# A nanobody against an antitoxin domain

How does a binder cover exposed hydrocarbon without stranding the polar groups beside it? This site mixes aliphatic and aromatic side chains with acids, bases and open loop backbone, and any polar group that loses its water needs a new partner. The target is an Antitoxin Xre/MbcA/ParS-like toxin-binding domain-containing protein from Microvirga, possibly just one domain of it. All structures and changes in binding here come from computation, not experiment.

Target sequence: MPLNGSDREFTPYTAEKVDPLVDQAITHLERQIEQLRSLKGATPEIAMVIGKAHEIFGDLGALWLVRQNQVLQARPLDLIAQGKTDQVLQLLGQIEYGVYV

Starting nanobody: QVQLQESGGGLVQAGGSLRLSCAASGRTSGIATSGWFRQAPGKEREFVAAITFATDRTNYADSVKGRFTISRDNAKNTVYLQMNSLKPEDTAVYYCAALVLTEDLQVEYYWGQGTQVTVSS

In silico complex, binder last:
Amino acid sequence: MPLNGSDREFTPYTAEKVDPLVDQAITHLERQIEQLRSLKGATPEIAMVIGKAHEIFGDLGALWLVRQNQVLQARPLDLIAQGKTDQVLQLLGQIEYGVYV
Amino acid sequence: QVQLQESGGGLVQAGGSLRLSCAASGRTSGIATSGWFRQAPGKEREFVAAITFATDRTNYADSVKGRFTISRDNAKNTVYLQMNSLKPEDTAVYYCAALVLTEDLQVEYYWGQGTQVTVSS
């Protein structure tokens, strides 16, 4: 319904319409928190990778492991679960030494 | 965007020293690692040294270990390369680089224009 006489104006947003958008954002963040919690109690192999990522990225190292990585075309954590830890460590080394340009 | 500007290059006798500086400007808060690369005529660009900002861990190419020292001054957004006991084979254009994490935690690299270091025998 037009607010100023224009037939192209849309209905103003209301809380009922936008609350689901806010809920969607909250849900995305909750999934990331759950993924991070799954890193606690890490196996020695995963703990080594967490430590190396922290050396390179600091506090963002753990988050880097659980987010989709464009170079790996996967989350680093998923490659580790598939037995491909060497690929993750190779990428971290390339990043650290600047070879991956 | 990050802009990097090198300085401190020049001509020096073998056995001498130079100190390179790399000043960063722009969105510098996202820099995770910074370092130096070099390229001699007819050769591929090679890694020299890097420092990680989270832990101040340093790494060096084998060819420069014990002679070069990387350090940084966070207050000035500047990274330094102290080059001692220089050899003719250190002659190259030296590039500063910064590794930045994007908001999606992807890696991007930014490069300076380079500074010439010439070591005469």

Numbering runs sequentially along each chain rather than following an antibody scheme. Residues belong to the nanobody unless marked as the target's. Each mutant is built on the incumbent, the best design so far, and replaces it only by outperforming it.

## Mutant 1

Q: What does Thr52Arg + Val107Lys do to the starting design?

A: It is predicted to weaken binding. Originally, Thr52 in CDR2 hydrogen-bonds to the backbone of target Glu55, and Val107 in CDR3 rests against target Phe57 and Ile95. The mutant yields no reliable bound structure, so its contacts are unknown. Long cations may fit poorly in these places, particularly on a hydrophobic patch.

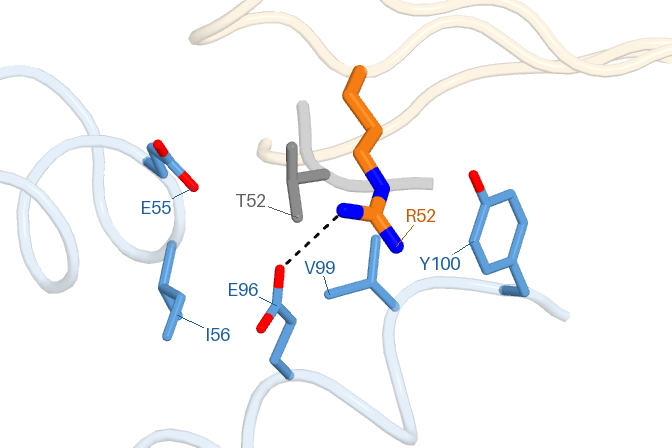
Thr52Arg near target Glu55, Ile56 and Glu96, with the old side chain gray, the new one orange and target residues blue. Here and below, any dashes link polar atoms that lie close in one sampled model; only those that persist from model to model count as bonds in the text.

## Mutant 2

Q: How does Ala32Trp + Arg57Asn fare?

A: This is a poorer predicted binder. Ala32 in CDR1 only grazes target Ile56 and Phe57, while Arg57 in CDR2 forms a salt bridge with target Glu55. The mutant cannot be placed with confidence. Tryptophan may need too much room, and neutral asparagine cannot supply the ion pair.

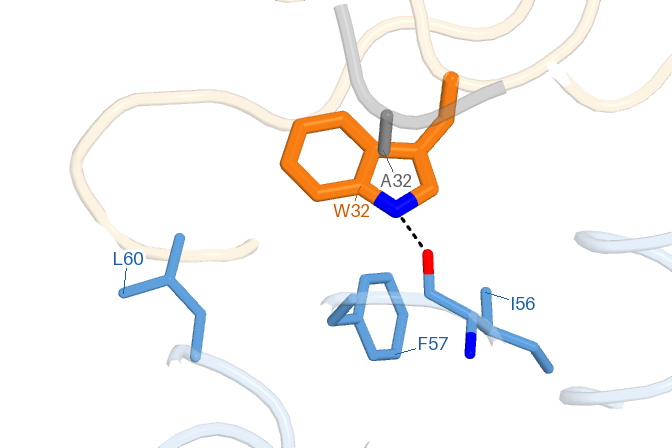
Ala32Trp beside target Ile56, Phe57 and Leu60.

## Mutant 3

Q: And Thr52Asn + Leu101Tyr?

A: The pair is computed to be unfavorable, and its binding geometry is uncertain. It replaces the threonine bonded to target Glu55 and a CDR3 leucine lying against target Phe57 and Leu60. A rigid, hydroxyl-tipped ring might suit that oily surface less well, although either mutation could be responsible.

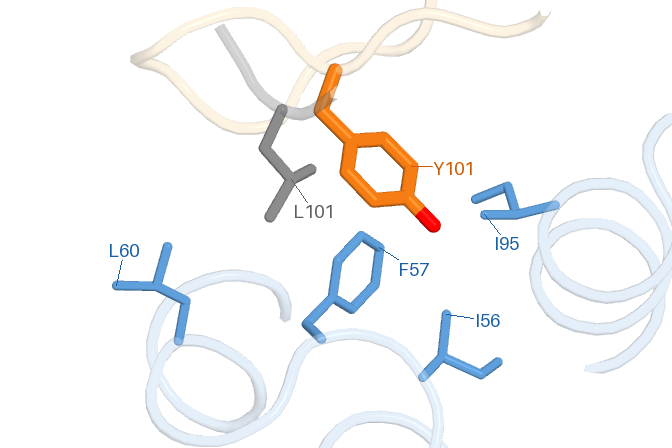
Leu101Tyr among target Ile56, Phe57, Leu60 and Ile95.

## Mutant 4

Q: What follows from Thr33Val + Val107Thr?

A: The modelled interface improves, and this becomes the incumbent. In CDR1, Val33 keeps threonine's light touch on target Ile56 and Glu96 and also brushes target Ile95. Thr107 holds target Ile95 but leaves target Phe57. Tyr109 in CDR3 loses its hydrogen bond to the target Ile95 backbone and its packing with target Gly98. These contacts do not explain the gain, though a methyl may suit position 33 better than a hydroxyl.

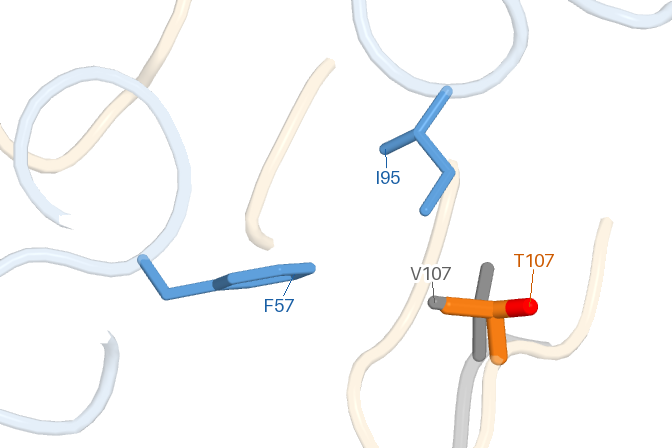
Val107Thr with target Phe57 and Ile95.

## Mutant 5

Q: Where does Ala32Met + Thr55Lys lead?

A: It is predicted to destabilize the complex. Met32 lies against target Phe57, as alanine already does in the incumbent. Thr55 in CDR2 packs against target Glu55 and hydrogen-bonds to its backbone, whereas Lys55 merely skims target His54. That loss plausibly outweighs a new contact between Gln106 in CDR3 and target Asn69.

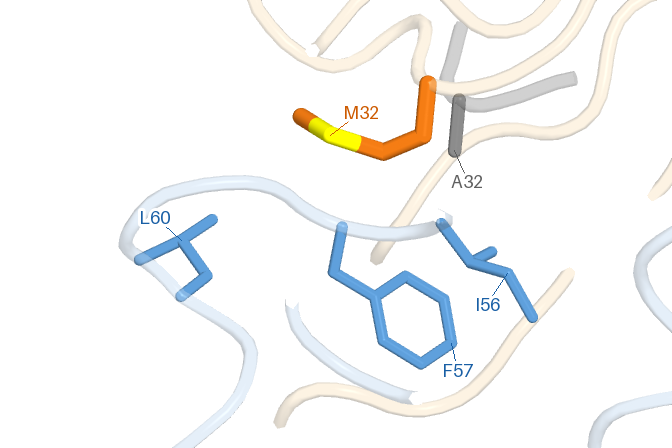
Ala32Met near target Ile56, Phe57 and Leu60.

## Mutant 6

Q: What should we expect of Arg57Lys + Thr107Asp?

A: The modelled interface deteriorates. Arg57 pairs with target Glu55; Lys57 bridges to both target Glu55 and Glu96 but approaches the like-charged target Lys52. Asp107 trades packing on target Ile95 for hydrogen bonds to target Trp64 and Asn69, and Leu105 in CDR3 loses target Trp64. Despite extra packing by Val33, Phe37 and Ala50, removing water from a carboxylate here may cost too much.

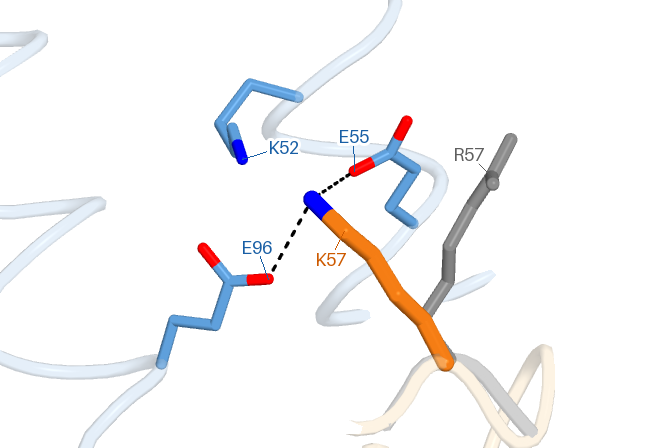
Arg57Lys with target Lys52, Glu55 and Glu96.

## Mutant 7

Q: How does Thr55Pro + Leu99His compare with the incumbent?

A: Binding is predicted to weaken. His99 in CDR3 keeps leucine's contact with target Ile95, adds target Gly98 and Val101, and hydrogen-bonds to the backbone of target Val99. Val33, Phe37 and Ala50 also gain packing. However, Pro55 leaves the target, Thr52 loses its bond to target Glu55, and Asn59 loses its bond to target Glu96. Disruption of CDR2's polar network is a plausible cause.

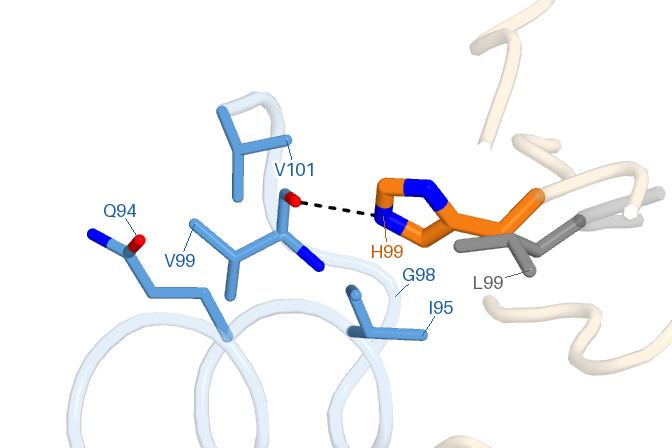
Leu99His beside target Ile95, Gly98, Val99 and Val101.

## Mutant 8

Q: What about Thr55Ser + Arg57Lys?

A: The pair is predicted to stabilize the complex and is carried forward. Serine preserves threonine's packing and backbone hydrogen bond with target Glu55. Lys57 extends arginine's ion pairing to target Glu96 and packs against it, though target Lys52 is close. Engaging both acids may repay that repulsion. The same lysine appears in mutant 6, which casts suspicion on Asp107 there.

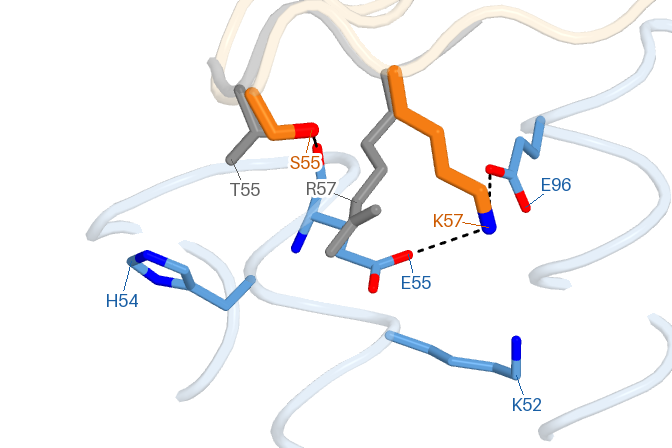
Arg57Lys and Thr55Ser near target Lys52, His54, Glu55 and Glu96.

## Mutant 9

Q: What comes of Ala50Met + Leu101Phe + Leu105Ile + Tyr109Leu?

A: A far poorer predicted binder, with no dependable bound structure. In the incumbent, Ala50 in CDR2 grazes target Glu96, Leu101 meets target Phe57 and Leu60, Leu105 covers target Leu63, Trp64 and Arg67, and Tyr109 touches target Val101. Every replacement is hydrophobic, so shape probably matters as well as greasiness.

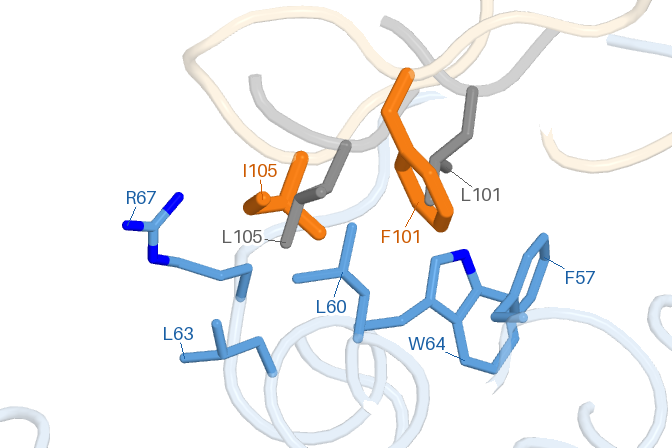
Leu105Ile and Leu101Phe facing target Phe57, Leu60, Leu63, Trp64 and Arg67.

## Mutant 10

Q: How does the complex respond to Ser55Lys + Lys57Pro + Leu105Tyr + Gln106Asp?

A: These mutations are predicted to destabilize it severely, and no trustworthy arrangement emerges. They remove the hydroxyl and cation facing target Glu55, the leucine against target Trp64, and a glutamine that hydrogen-bonds to the backbone of target Gln68 and Gln70. Aspartate is shorter and lacks glutamine's side-chain donor, but the blame cannot be apportioned.

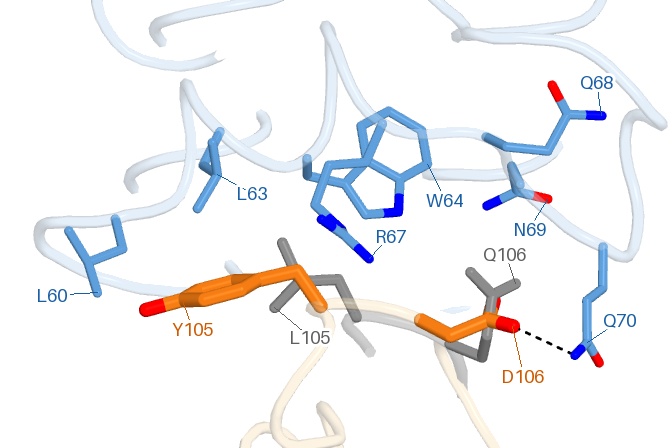
Leu105Tyr and Gln106Asp near target Leu63, Trp64, Arg67, Gln68 and Gln70.

## Mutant 11

Q: What is the effect of Ser55Val + Glu103Asp + Leu105His + Tyr109Arg?

A: It is computed to be unfavorable. Val55 still touches target Glu55 but loses the hydrogen bond. Asp103 in CDR3, like glutamate, hardly reaches target Arg67. His105 gains a hydrogen bond to that arginine but abandons target Trp64. Arg109 moves from target Val101 to target Val99, bonding to its backbone. The new polar contacts and added packing by Leu99 and Gln106 apparently fail to compensate.

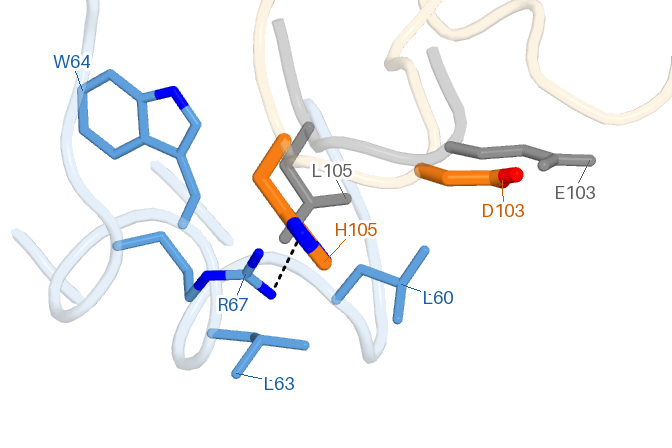
Leu105His and Glu103Asp beside target Leu63, Trp64 and Arg67.

## Mutant 12

Q: What happens with Ala32Val + Thr52Val?

A: Predicted binding is essentially unchanged, so the incumbent stays. Val32 touches target Phe57 as alanine does. Val52 keeps target Ile56 and gains packing with target Glu96, but gives up the backbone bond to target Glu55. Asn59 also loses its bond to target Glu96. Packing and hydrogen bonding may roughly trade off.

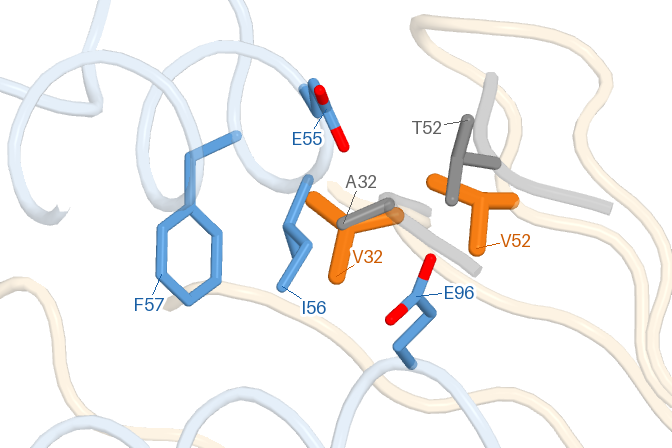
Thr52Val and Ala32Val with target Glu55, Ile56, Phe57 and Glu96.

## Mutant 13

Q: How does Ser55Leu + Leu101Ser turn out?

A: The modelled interface deteriorates sharply. Leu55 packs against target His54 and Glu55 without serine's hydrogen bond. Ser101 retains target Phe57 but not target Leu60. Thr52 loses target Ile56 and Leu105 loses target Arg67, though Gln106 and Trp111 gain contacts. The exchange seems to put hydrocarbon where a hydroxyl is useful, and the reverse.

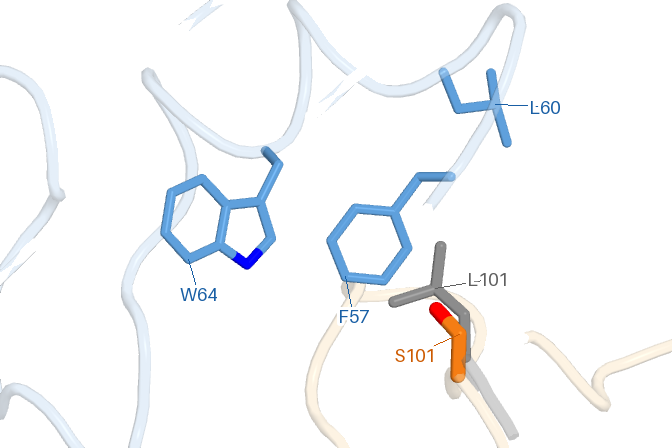
Leu101Ser facing target Phe57, Leu60 and Trp64.

## Mutant 14

Q: And Leu99Lys + Leu105Pro?

A: This pair is predicted to weaken binding greatly, leaving the bound geometry unresolved. Leu99 normally lies against target Ile95, and Leu105 against target Leu63, Trp64 and Arg67. Lysine may bring charge onto a nonpolar surface, while proline shortens the side chain and could distort CDR3.

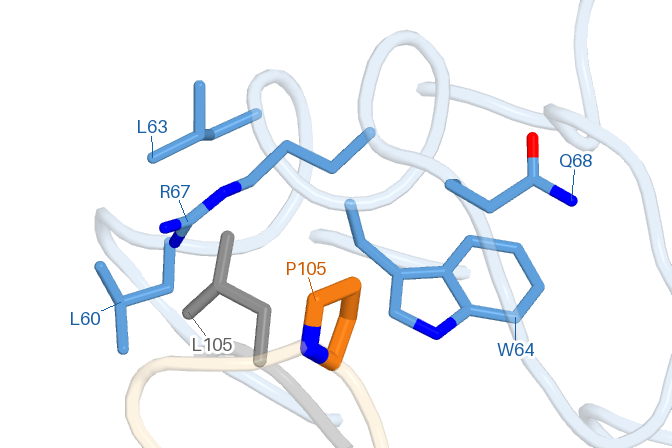
Leu105Pro near target Leu63, Trp64 and Arg67.

## Mutant 15

Q: What does Thr52Val + Leu99Val bring?

A: A better predicted binder, which becomes the incumbent. Val52 again exchanges the bond to target Glu55 for packing with target Glu96, while keeping target Ile56. The binder's Val99 sits against target Gly98, where leucine touched target Ile95. Since Val52 also appears in the neutral mutant 12, the smaller residue at 99 may be what helps, though it is never tested alone.

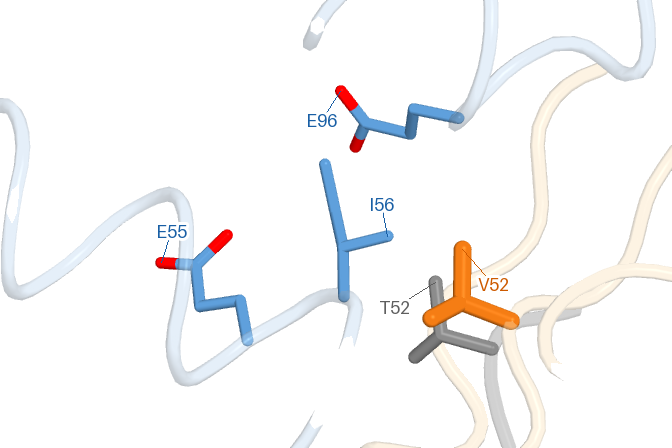
Thr52Val with target Glu55, Ile56 and Glu96.

## Mutant 16

Q: What do we get from Leu101Phe + Tyr109Lys?

A: The combination is computed to be unfavorable. Phe101 keeps target Phe57 and Leu60 and reaches target Trp64, which Leu105 loses, so the ring may simply displace its neighbor. Tyr109 now spans target Val99, Tyr100 and Val101. Lysine packs only against target Val99, and its new hydrogen bond to the target Gly98 backbone may not replace that broad coverage.

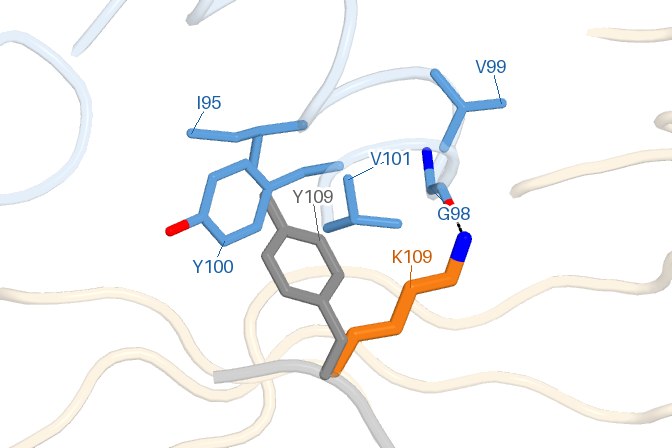
Tyr109Lys beside target Gly98, Val99, Tyr100 and Val101.

## Mutant 17

Q: What results from Ser29Asp + Gly30Ser + Ala32Val + Asp104Ser?

A: These mutations are predicted to strengthen binding, and all are kept. CDR1 positions 29 and 30 make no lasting target contact before or after. Val32 maintains alanine's contact with target Phe57, and Ser104 in CDR3 only brushes target Arg67, as aspartate does. The contacts offer no explanation; an effect on loop conformation is conceivable.

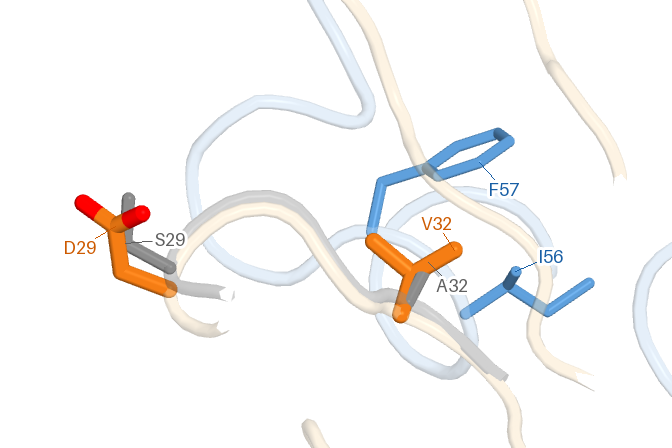
Ala32Val and Ser29Asp, with target Ile56 and Phe57.

## What the target wants

Mutant 17 is the best design overall, combining its own mutations with those of mutants 4, 8 and 15. It is a far better predicted binder than the start, although confidence in its modelled interface is only moderate.

Final nanobody: QVQLQESGGGLVQAGGSLRLSCAASGRTDSIVVSGWFRQAPGKEREFVAAIVFASDKTNYADSVKGRFTISRDNAKNTVYLQMNSLKPEDTAVYYCAAVVLTESLQTEYYWGQGTQVTVSS

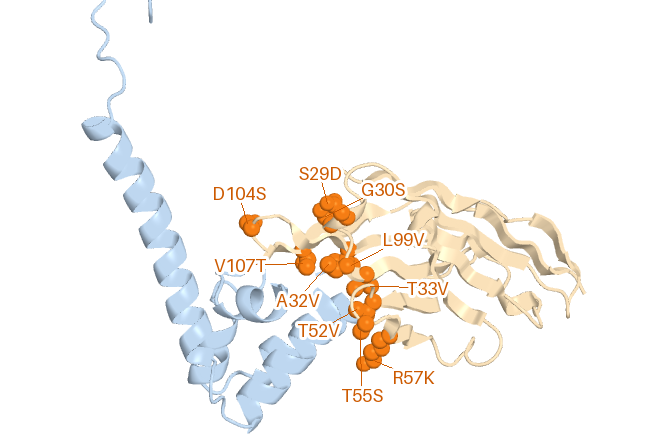
The final complex, with the target pale blue, the binder pale orange and side chains that differ from the start as orange spheres.

Because mutations always come in groups, single-position preferences remain inferences. The predictions favor leucines at 101 and 105 over the target's hydrophobic helical surface from Phe57 to Trp64, compact valines at 32, 33, 52 and 99, and threonine at 107 against target Ile95. Tyr109 covers the target's Gly98 to Tyr100, supported by framework Phe37, while framework Phe47 and CDR2's Ala50 meet target Tyr97.

For the polar contacts, the predictions favor a small hydroxyl at 55 for the backbone of target Glu55, and a cation at 57, which in the final design pairs with target Glu96. They also favor retaining Asn59, bonded to target Glu96 and Tyr97, and Gln106, bonded to the backbone of target Gln68 and Gln70.

The predictions argue against bulk at 32, charge at 99, 107 or 109, proline at the loop contacts tested, and replacing either Leu101 or Leu105. They favor a close fit, even over an extra hydrogen bond.